# Side-chain changes in a minibinder against a DUF3828 domain-containing protein

The target was a DUF3828 domain-containing protein from Gammaproteobacteria, and the sequence used may represent a single domain of it. The binding site lay mainly on strands and loops, where acidic side chains were interspersed with aromatic and aliphatic ones.

Target sequence: METLEEELRTTALEFGARIVAREFEAAHALLSPQLASEISPGDLEHEFDEMIVHFDTEDAAPVPDALQKVDEDDFGVWVYMPIEGDGELEAINLALKKEDGQYRITDIEWGKVWKGA

Starting binder sequence: SEEKAKRIAAQSILVQVQSMLFHMYENGASRKELLKEFDILKEEFIAAAPEAIKDGLRAAMSDKEEIVDGVMAYGDKRRAKLAKFKGLTPNNQ

Here is the predicted structure of the unmutated complex.
């Protein structure tokens, strides 16, 4: 919690909240213009559904106290955001960069485990 | 919250270890060096972890080669993505 800038943390958690609430248009609105041109709200829905396919519940939630900065590169600050659902665990990994004074999501990686292409 | 919190804590520690190995890989560490460092980090993080999560952490860190190979593959993927972002052709095959 204390390791992340407040505005960055707030944006990451809003994205997570929108995704788990299935508000994919609102989640899409948090993307950078470039990422928004590459993926659609429907793509967000597809990736989320694939990530949680093994969850036995439709209720999922971010774990705010477990947010963790894991890297920083030209995409911005990379944040690990755990997503839990009734004993199951996944994660959404977000790159966030401040654009025009506001944090935007510049890239998304779905899954709790670091994996290759 | 009891078993769930333990799993979340163990996974968070694994992600921290993976991030450290990823940084080493991006700085030129070989697979052999990453495997050796994984052994060190595993021992250190398990020893420092609360007793309640040690077994879960041991399980999460049980496949050393899978974890290290995954970090290397992730690093290669990230490098290719950054090259495309900067307008360069990916060269990681």
């Amino acid at each position: 919690m204390e390791t992340l800038e407040e505005e960055l943390r707030t944006t990451a958690l809003e994205f997570g909240a929108r995704i788990v609430a299935r508000e994919f248009e609102a989640a899409h609105a948090l993307l950078s213009p470039q990422l928004a041109s590459e993926i659609s709200p429907g793509d967000l829905e597809h990736e989320f559904d694939e990530m949680i396919v093994h969850f036995d519940t439709e209720d999922a939630a971010p774990v705010p106290d477990a947010l963790q900065k894991v890297d920083e590169d030209d995409f911005g600050v990379w944040v690990y955001m755990p997503i839990e659902g009734d004993g199951e665990l996944e994660a959404i990994n977000l790159a966030l960069k401040k654009e025009d004074g506001q944090y935007r999501i510049t890239d998304i990686e779905w899954g709790k485990v670091w994996k290759g292409a | 919250s009891e078993e769930k919190a333990k799993r979340i804590a163990a996974q968070s520690i694994l992600v921290q270890v993976q991030s450290m190995l990823f940084h080493m890989y991006e700085n030129g560490a070989s697979r052999k060096e990453l495997l050796k460092e994984f052994d060190i980090l595993k021992e250190e993080f398990i020893a420092a972890a609360p007793e309640a999560i040690k077994d879960g952490l041991r399980a999460a860190m049980s496949d050393k080669e899978e974890i290290v190979d995954g970090v290397m593959a992730y690093g290669d993927k990230r490098r290719a993505k950054l090259a495309k972002f900067k307008g360069l052709t990916p060269n990681n095959q």

The 93-residue binder met this site with helices 1 and 4. All structures and binding outcomes were computed, and none was tested experimentally. Each variant was made from the running best and compared with it. Residues belong to the binder unless identified as the target's.

## 1. K77E/K81Y

Binding to the target under K77E/K81Y was predicted to be severely impaired. In helix 4, Lys81 had rested against target Phe75 and formed salt bridges with target Asp107 and Glu109, while Lys77 had only grazed the latter. The variant could not be placed reliably on the target and was dropped. Losing positive charge beside an acidic patch was a plausible cause, although the two changes were not separated here.

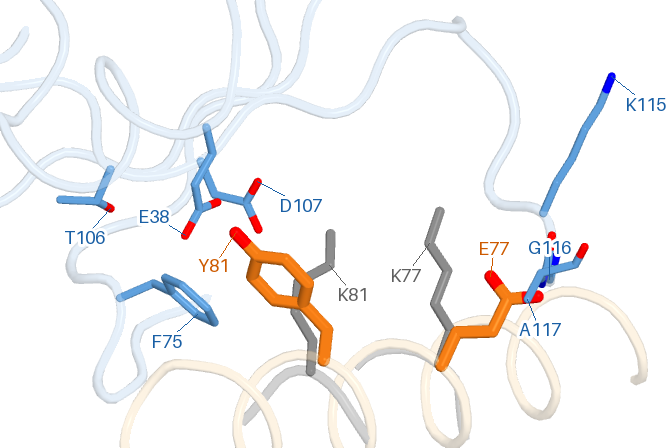
K77E/K81Y laid onto the earlier design's pose, with old side chains in gray, new ones in orange and target residues, including Phe75, Asp107 and Lys115, in blue. These views use one predicted model apiece and draw its polar contacts as dashes; the text follows the consensus of the predictions, so the two can differ.

## 2. K81W

K81W seemed to hurt predicted binding greatly. The model again gave no dependable binding arrangement, this time with Lys77 intact. Tryptophan is bulky and uncharged, so it could not replace the salt bridges from Lys81 to target Asp107 and Glu109. Position 81 therefore appeared to need charge more than aromatic surface, and the starting design remained the running best.

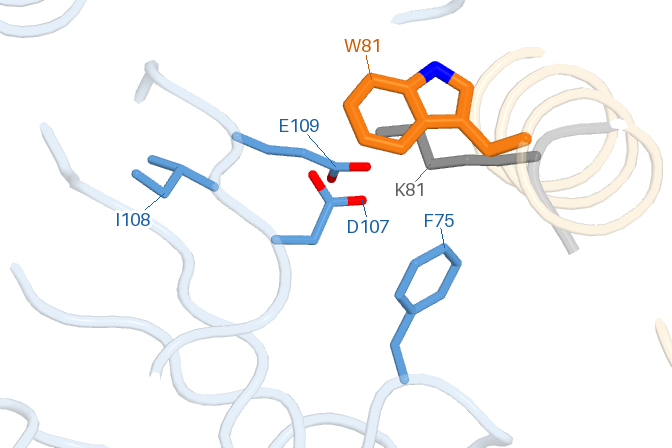
K81W laid onto the earlier design's pose, with target Phe75, Asp107 and Glu109.

## 3. F85L

The model suggested that F85L left affinity for the target higher than before. Phe85, toward the end of helix 4, had lain against the target loop residues Asp74 and Phe75, and leucine kept both partners. The smaller, branched side chain may have fitted the loop more comfortably, but the contacts alone did not explain the gain. F85L was carried forward.

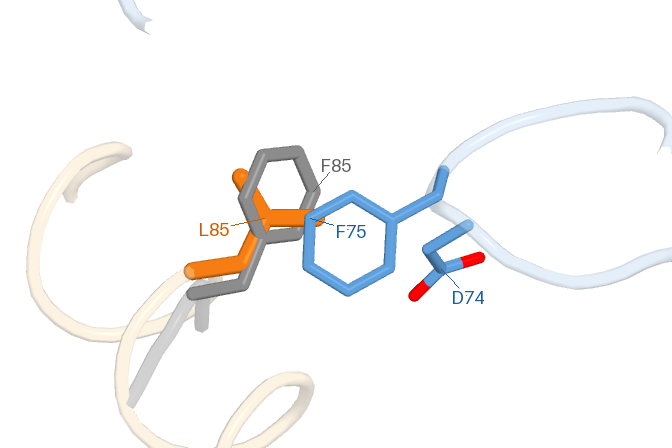
F85L beside target Asp74 and Phe75.

## 4. Y74H

As a result of Y74H, predicted affinity was neither appreciably gained nor lost. Tyr74 in helix 4 had hydrogen-bonded to target Glu109 and packed against both that residue and target Trp114. Histidine preserved these interactions and added a hydrogen bond to the tryptophan. One polar ring could apparently stand in for another, but the running best kept tyrosine.

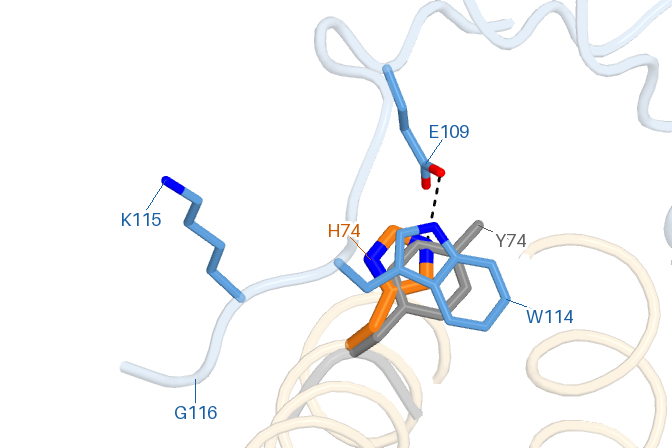
Y74H with target Glu109, Trp114, Lys115 and Gly116.

## 5. I8V

With I8V, modelled binding was essentially unaffected. Ile8 in helix 1 had made hydrophobic contact with target Val63 and Leu89, and valine reached both despite being one carbon smaller. That carbon seemed to contribute little, and the change was not kept.

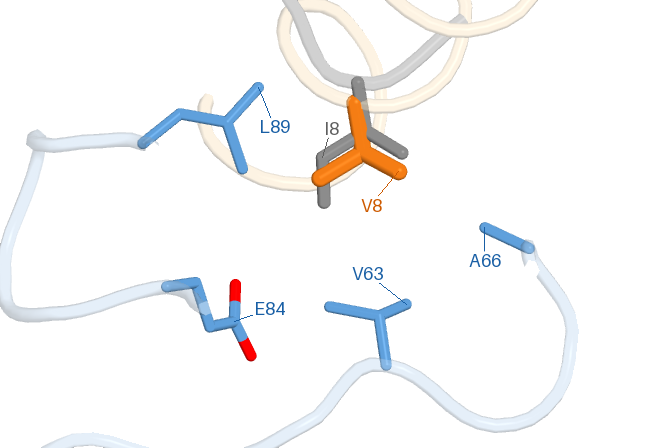
I8V among target Val63, Ala66, Glu84 and Leu89.

## 6. S19N/Y74L

Carrying S19N/Y74L, the binder was predicted to bind far worse than the running best. In helix 1, Asn19 retained serine's hydrogen bond to the backbone of target Val70. Leu74 still touched target Trp114 but lost the hydrogen bond and packing with target Glu109. Elsewhere, Arg78 lost its salt bridge to target Asp73, while Val71 gained contact with target Trp114 and Lys86 paired with target Asp74. Removal of the polar ring at position 74 seemed the likelier cause, although neither change was isolated. Both were discarded.

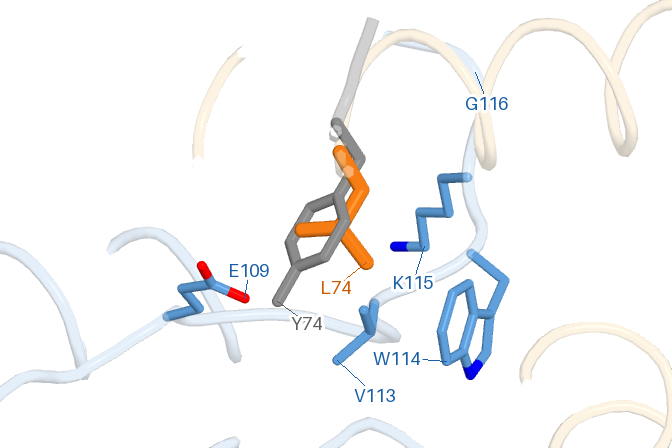
Y74L with target Glu109, Val113 and Trp114.

## 7. K4D

Binding to the target under K4D was predicted to be improved. Lys4, near the start of helix 1, had formed a salt bridge with target Glu84, whereas aspartate placed a like charge near it. These contacts did not account for the result. Aspartate often stabilizes the first turn of a helix, which offered one speculative explanation. K4D joined F85L in the running best.

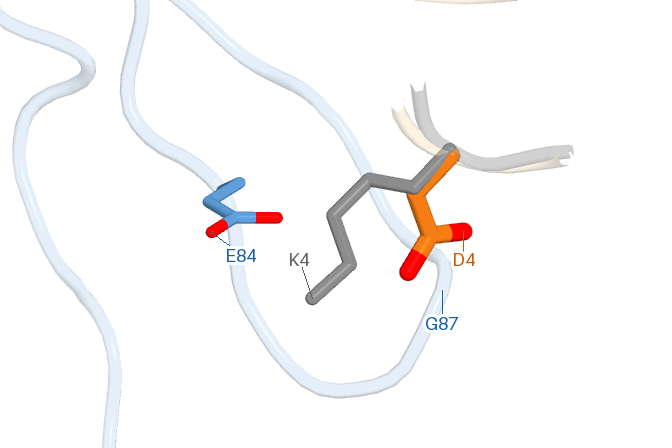
K4D with target Glu84 and Gly87.

## 8. Q11D/K81E

Q11D/K81E appeared to do great harm to computed binding. Gln11 in helix 1 had touched target Leu89; aspartate kept that contact, hydrogen-bonded to target Tyr80 and formed a salt bridge with target Lys112. Glu81 stayed against target Phe75 but lost the salt bridges to target Asp107 and Glu109. Among other shifts, target Glu109 paired with Lys77 and lost its hydrogen bond from Tyr74. In line with the earlier replacements of Lys81, the charge reversal probably outweighed any benefit at position 11. Neither change was retained.

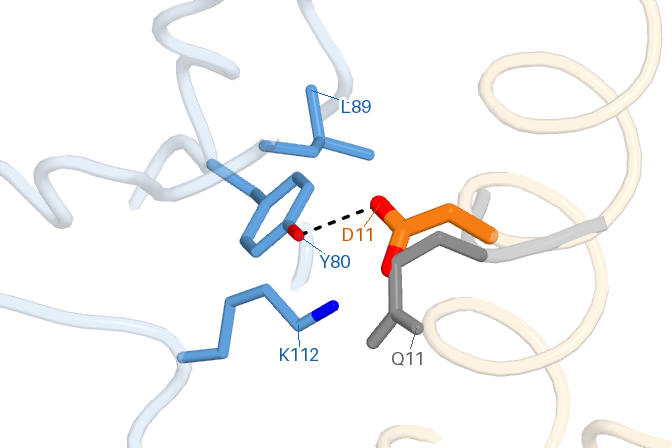
Q11D with target Tyr80, Leu89 and Lys112.

## 9. R78T

The model suggested that R78T left affinity much lower than before. Arg78 had extended from helix 4 to form salt bridges with target Asp71 and Asp73 and to lie against target Trp78. Threonine, short and neutral, only brushed target Asp73. The hydrogen bond from Tyr74 to target Glu109 also disappeared as Lys77 paired with that glutamate. Arginine's reach and charge both seemed suited to this acidic region, and it stayed in place.

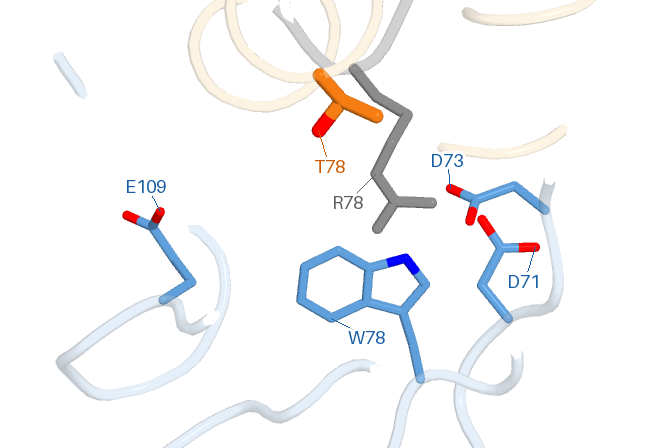
R78T with target Asp71, Asp73, Trp78 and Glu109.

## 10. G70L/L85V

As a result of G70L/L85V, predicted affinity fell. Gly70 in helix 4 had skimmed the target loop from Trp114 to Gly116, and leucine settled against target Lys115. Val85 kept contact with target Phe75 but no longer reached target Asp74. Valine may have been too short, or the added bulk at position 70 unfavorable; the variant could not distinguish these possibilities and was set aside.

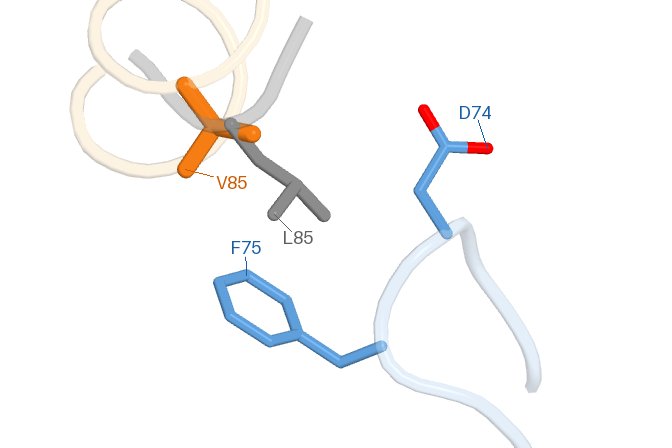
L85V beside target Asp74 and Phe75.

## 11. Y74F

With Y74F, modelled binding suffered. Phenylalanine still packed against target Glu109 and Trp114 and exchanged target Val113 for target Lys115, but it had no hydroxyl to bond with the glutamate. New links from Lys77 to target Glu109 and from Gln11 to the backbone of target Lys112 did not compensate. Together with the histidine and leucine variants, this suggested that position 74 favored a ring capable of hydrogen bonding. Tyr74 was retained.

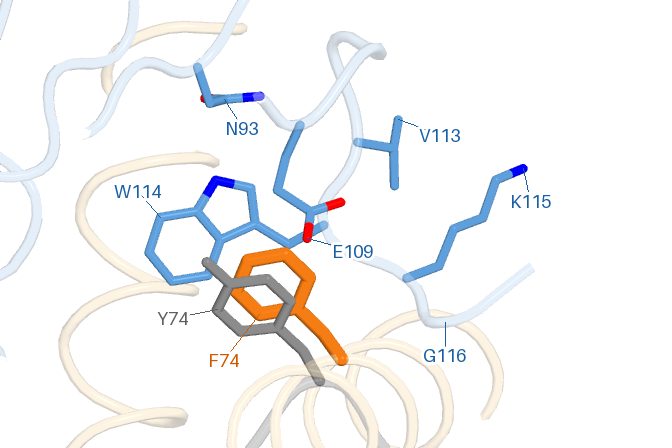
Y74F with target Asn93, Glu109, Val113, Trp114 and Lys115.

## 12. Q18V

Carrying Q18V, the binder was expected to bind worse than the running best. Both glutamine and valine at this helix 1 position touched target Trp114, and the variant added contacts from Val15 to target Gln68 and from Leu82 to target Asp74. The contacts thus gave no clear reason for the decline, though valine's shorter reach or lower helix propensity might have contributed. The change was rejected.

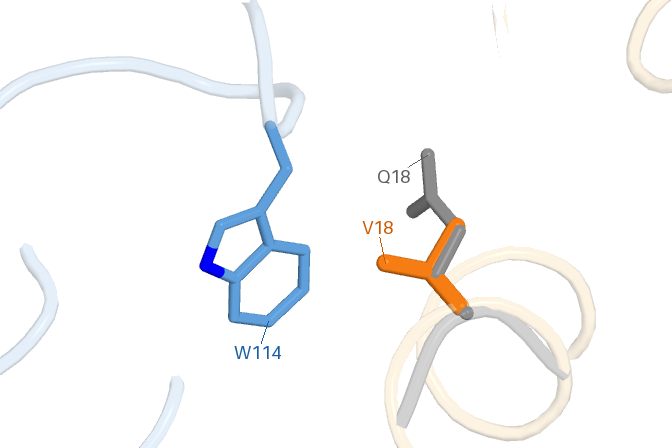
Q18V beside target Trp114.

## 13. V15K

Binding to the target under V15K was predicted to be strongly impaired. Val15 in helix 1 had sat against target Tyr80. Lysine additionally reached target Val70 and Trp114 and hydrogen-bonded to target Asn93. On helix 4, however, Arg78 lost its salt bridge to target Asp71, and Leu82 and Leu85 lost contact with target Asp73 and Asp74, respectively. Fitting a long, charged side chain into largely hydrophobic surroundings may have shifted the binder and carried a desolvation cost. Val15 was kept.

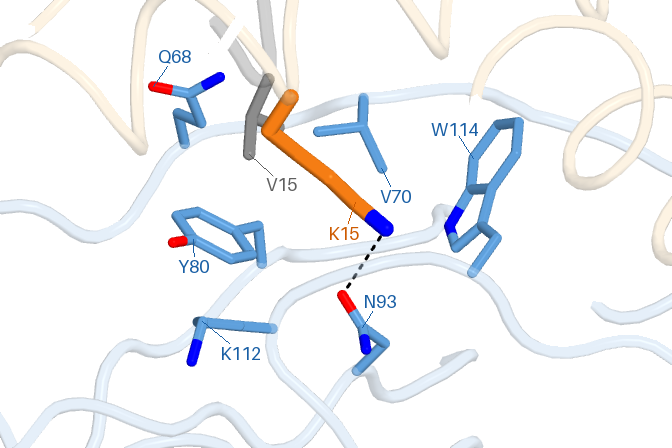
V15K among target Val70, Tyr80, Asn93 and Trp114.

## 14. H23L

H23L seemed to matter little for predicted binding. In the running best, His23 of helix 1 had hydrogen-bonded to the backbone of target Val70 and touched target Asp71. Leucine made no persistent contact, and the bond from Ser19 to the same backbone was also lost. These interactions appeared dispensable in this setting, but leucine offered no advantage and was not adopted.

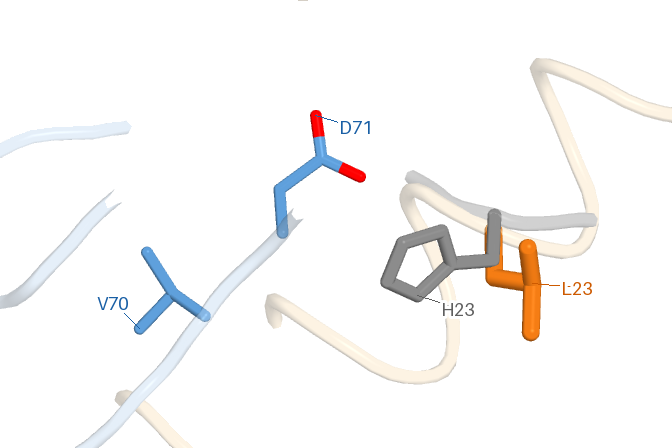
H23L with target Val70 and Asp71.

## 15. H23Q/E26K

The model suggested that H23Q/E26K raised affinity for the target. Gln23 hydrogen-bonded to target Asp71 in place of histidine's bond to the target backbone. One turn further along helix 1, Glu26 had held a negative charge near the same aspartate, and lysine replaced that repulsion with a salt bridge. Better charge complementarity was a plausible explanation, although neither change was tested alone. Both were carried forward.

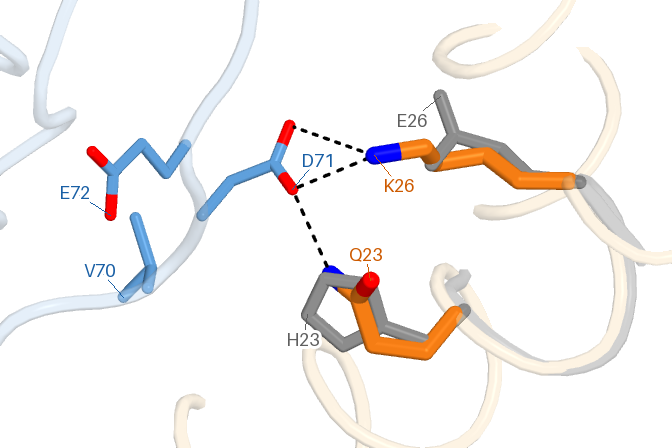
H23Q/E26K with target Val70, Asp71 and Glu72.

## 16. L82V

L82V brought no real gain or loss of computed affinity. Leu82 in helix 4 had leaned on target Asp73 and Phe75, and valine kept both while also touching target Asp74. The loop seemed to accept either aliphatic side chain at this position, and leucine remained in the running best.

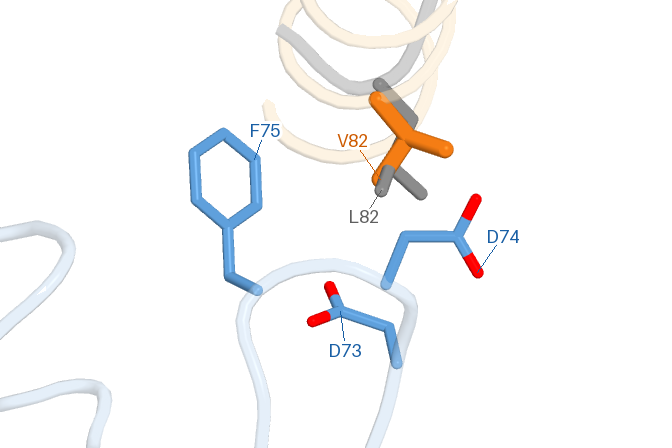
L82V beside target Asp73, Asp74 and Phe75.

## 17. S12F

With S12F, predicted binding was largely unaffected. The backbone hydrogen bond between this helix 1 position and target Gln68 persisted. The new ring lay against target Ala66 and Gln68, and Tyr74 gained a hydrogen bond to target Asn93. There appeared to be room for a large side chain but little reward for filling it, and the change was not taken up.

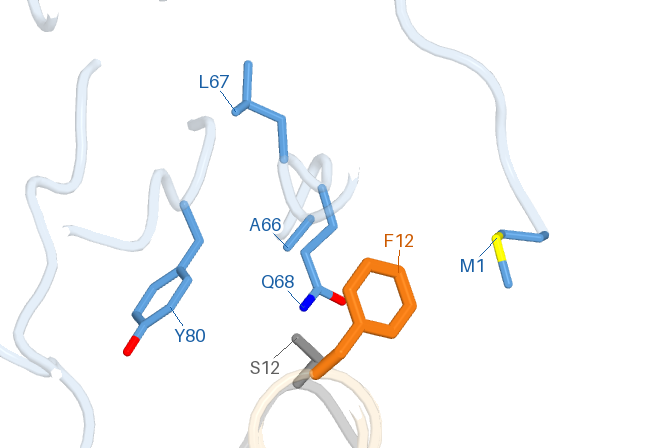
S12F with target Ala66, Leu67, Gln68 and Tyr80.

## The final design

The best design overall was variant 15, which carried K4D/H23Q/E26K/F85L relative to the start. It was predicted to bind far better than the starting design, and its interface was modelled with confidence.

Final binder sequence: SEEDAKRIAAQSILVQVQSMLFQMYKNGASRKELLKEFDILKEEFIAAAPEAIKDGLRAAMSDKEEIVDGVMAYGDKRRAKLAKLKGLTPNNQ

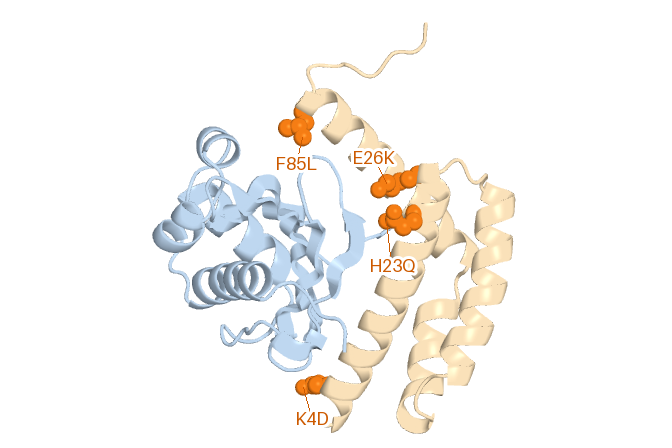
The final complex, with the target in pale blue, the binder in pale orange and the side chains of K4D/H23Q/E26K/F85L as orange spheres.

## What the target wanted from a binder

The predictions favored long, positively charged side chains facing the target's acidic strands and loop. Arg78 paired with target Asp71 and Asp73, and Lys81 with target Asp107 and Glu109; every variant that replaced either fared far worse. Lys26, introduced together with Gln23, extended this pattern at target Asp71. Position 4 was the exception, with aspartate preferred over lysine despite the nearby target Glu84.

Around these charges, the predictions favored a hydrogen-bonding ring, tyrosine or histidine, at position 74 against target Glu109 and Trp114. They also preferred compact, hydrophobic valine to lysine at position 15 by target Tyr80, glutamine to valine at position 18 by target Trp114, and leucine to phenylalanine at position 85 by target Asp74 and Phe75. Positions 8, 12 and 82 tolerated the size changes tried, and position 23 tolerated leucine.

The changes to avoid, on these predictions, were removing positive charge at position 78 or 81, removing the polar group at position 74, and placing a long, charged side chain at position 15. Added contacts alone were a poor guide to predicted affinity, especially when they came with the loss of salt bridges on helix 4.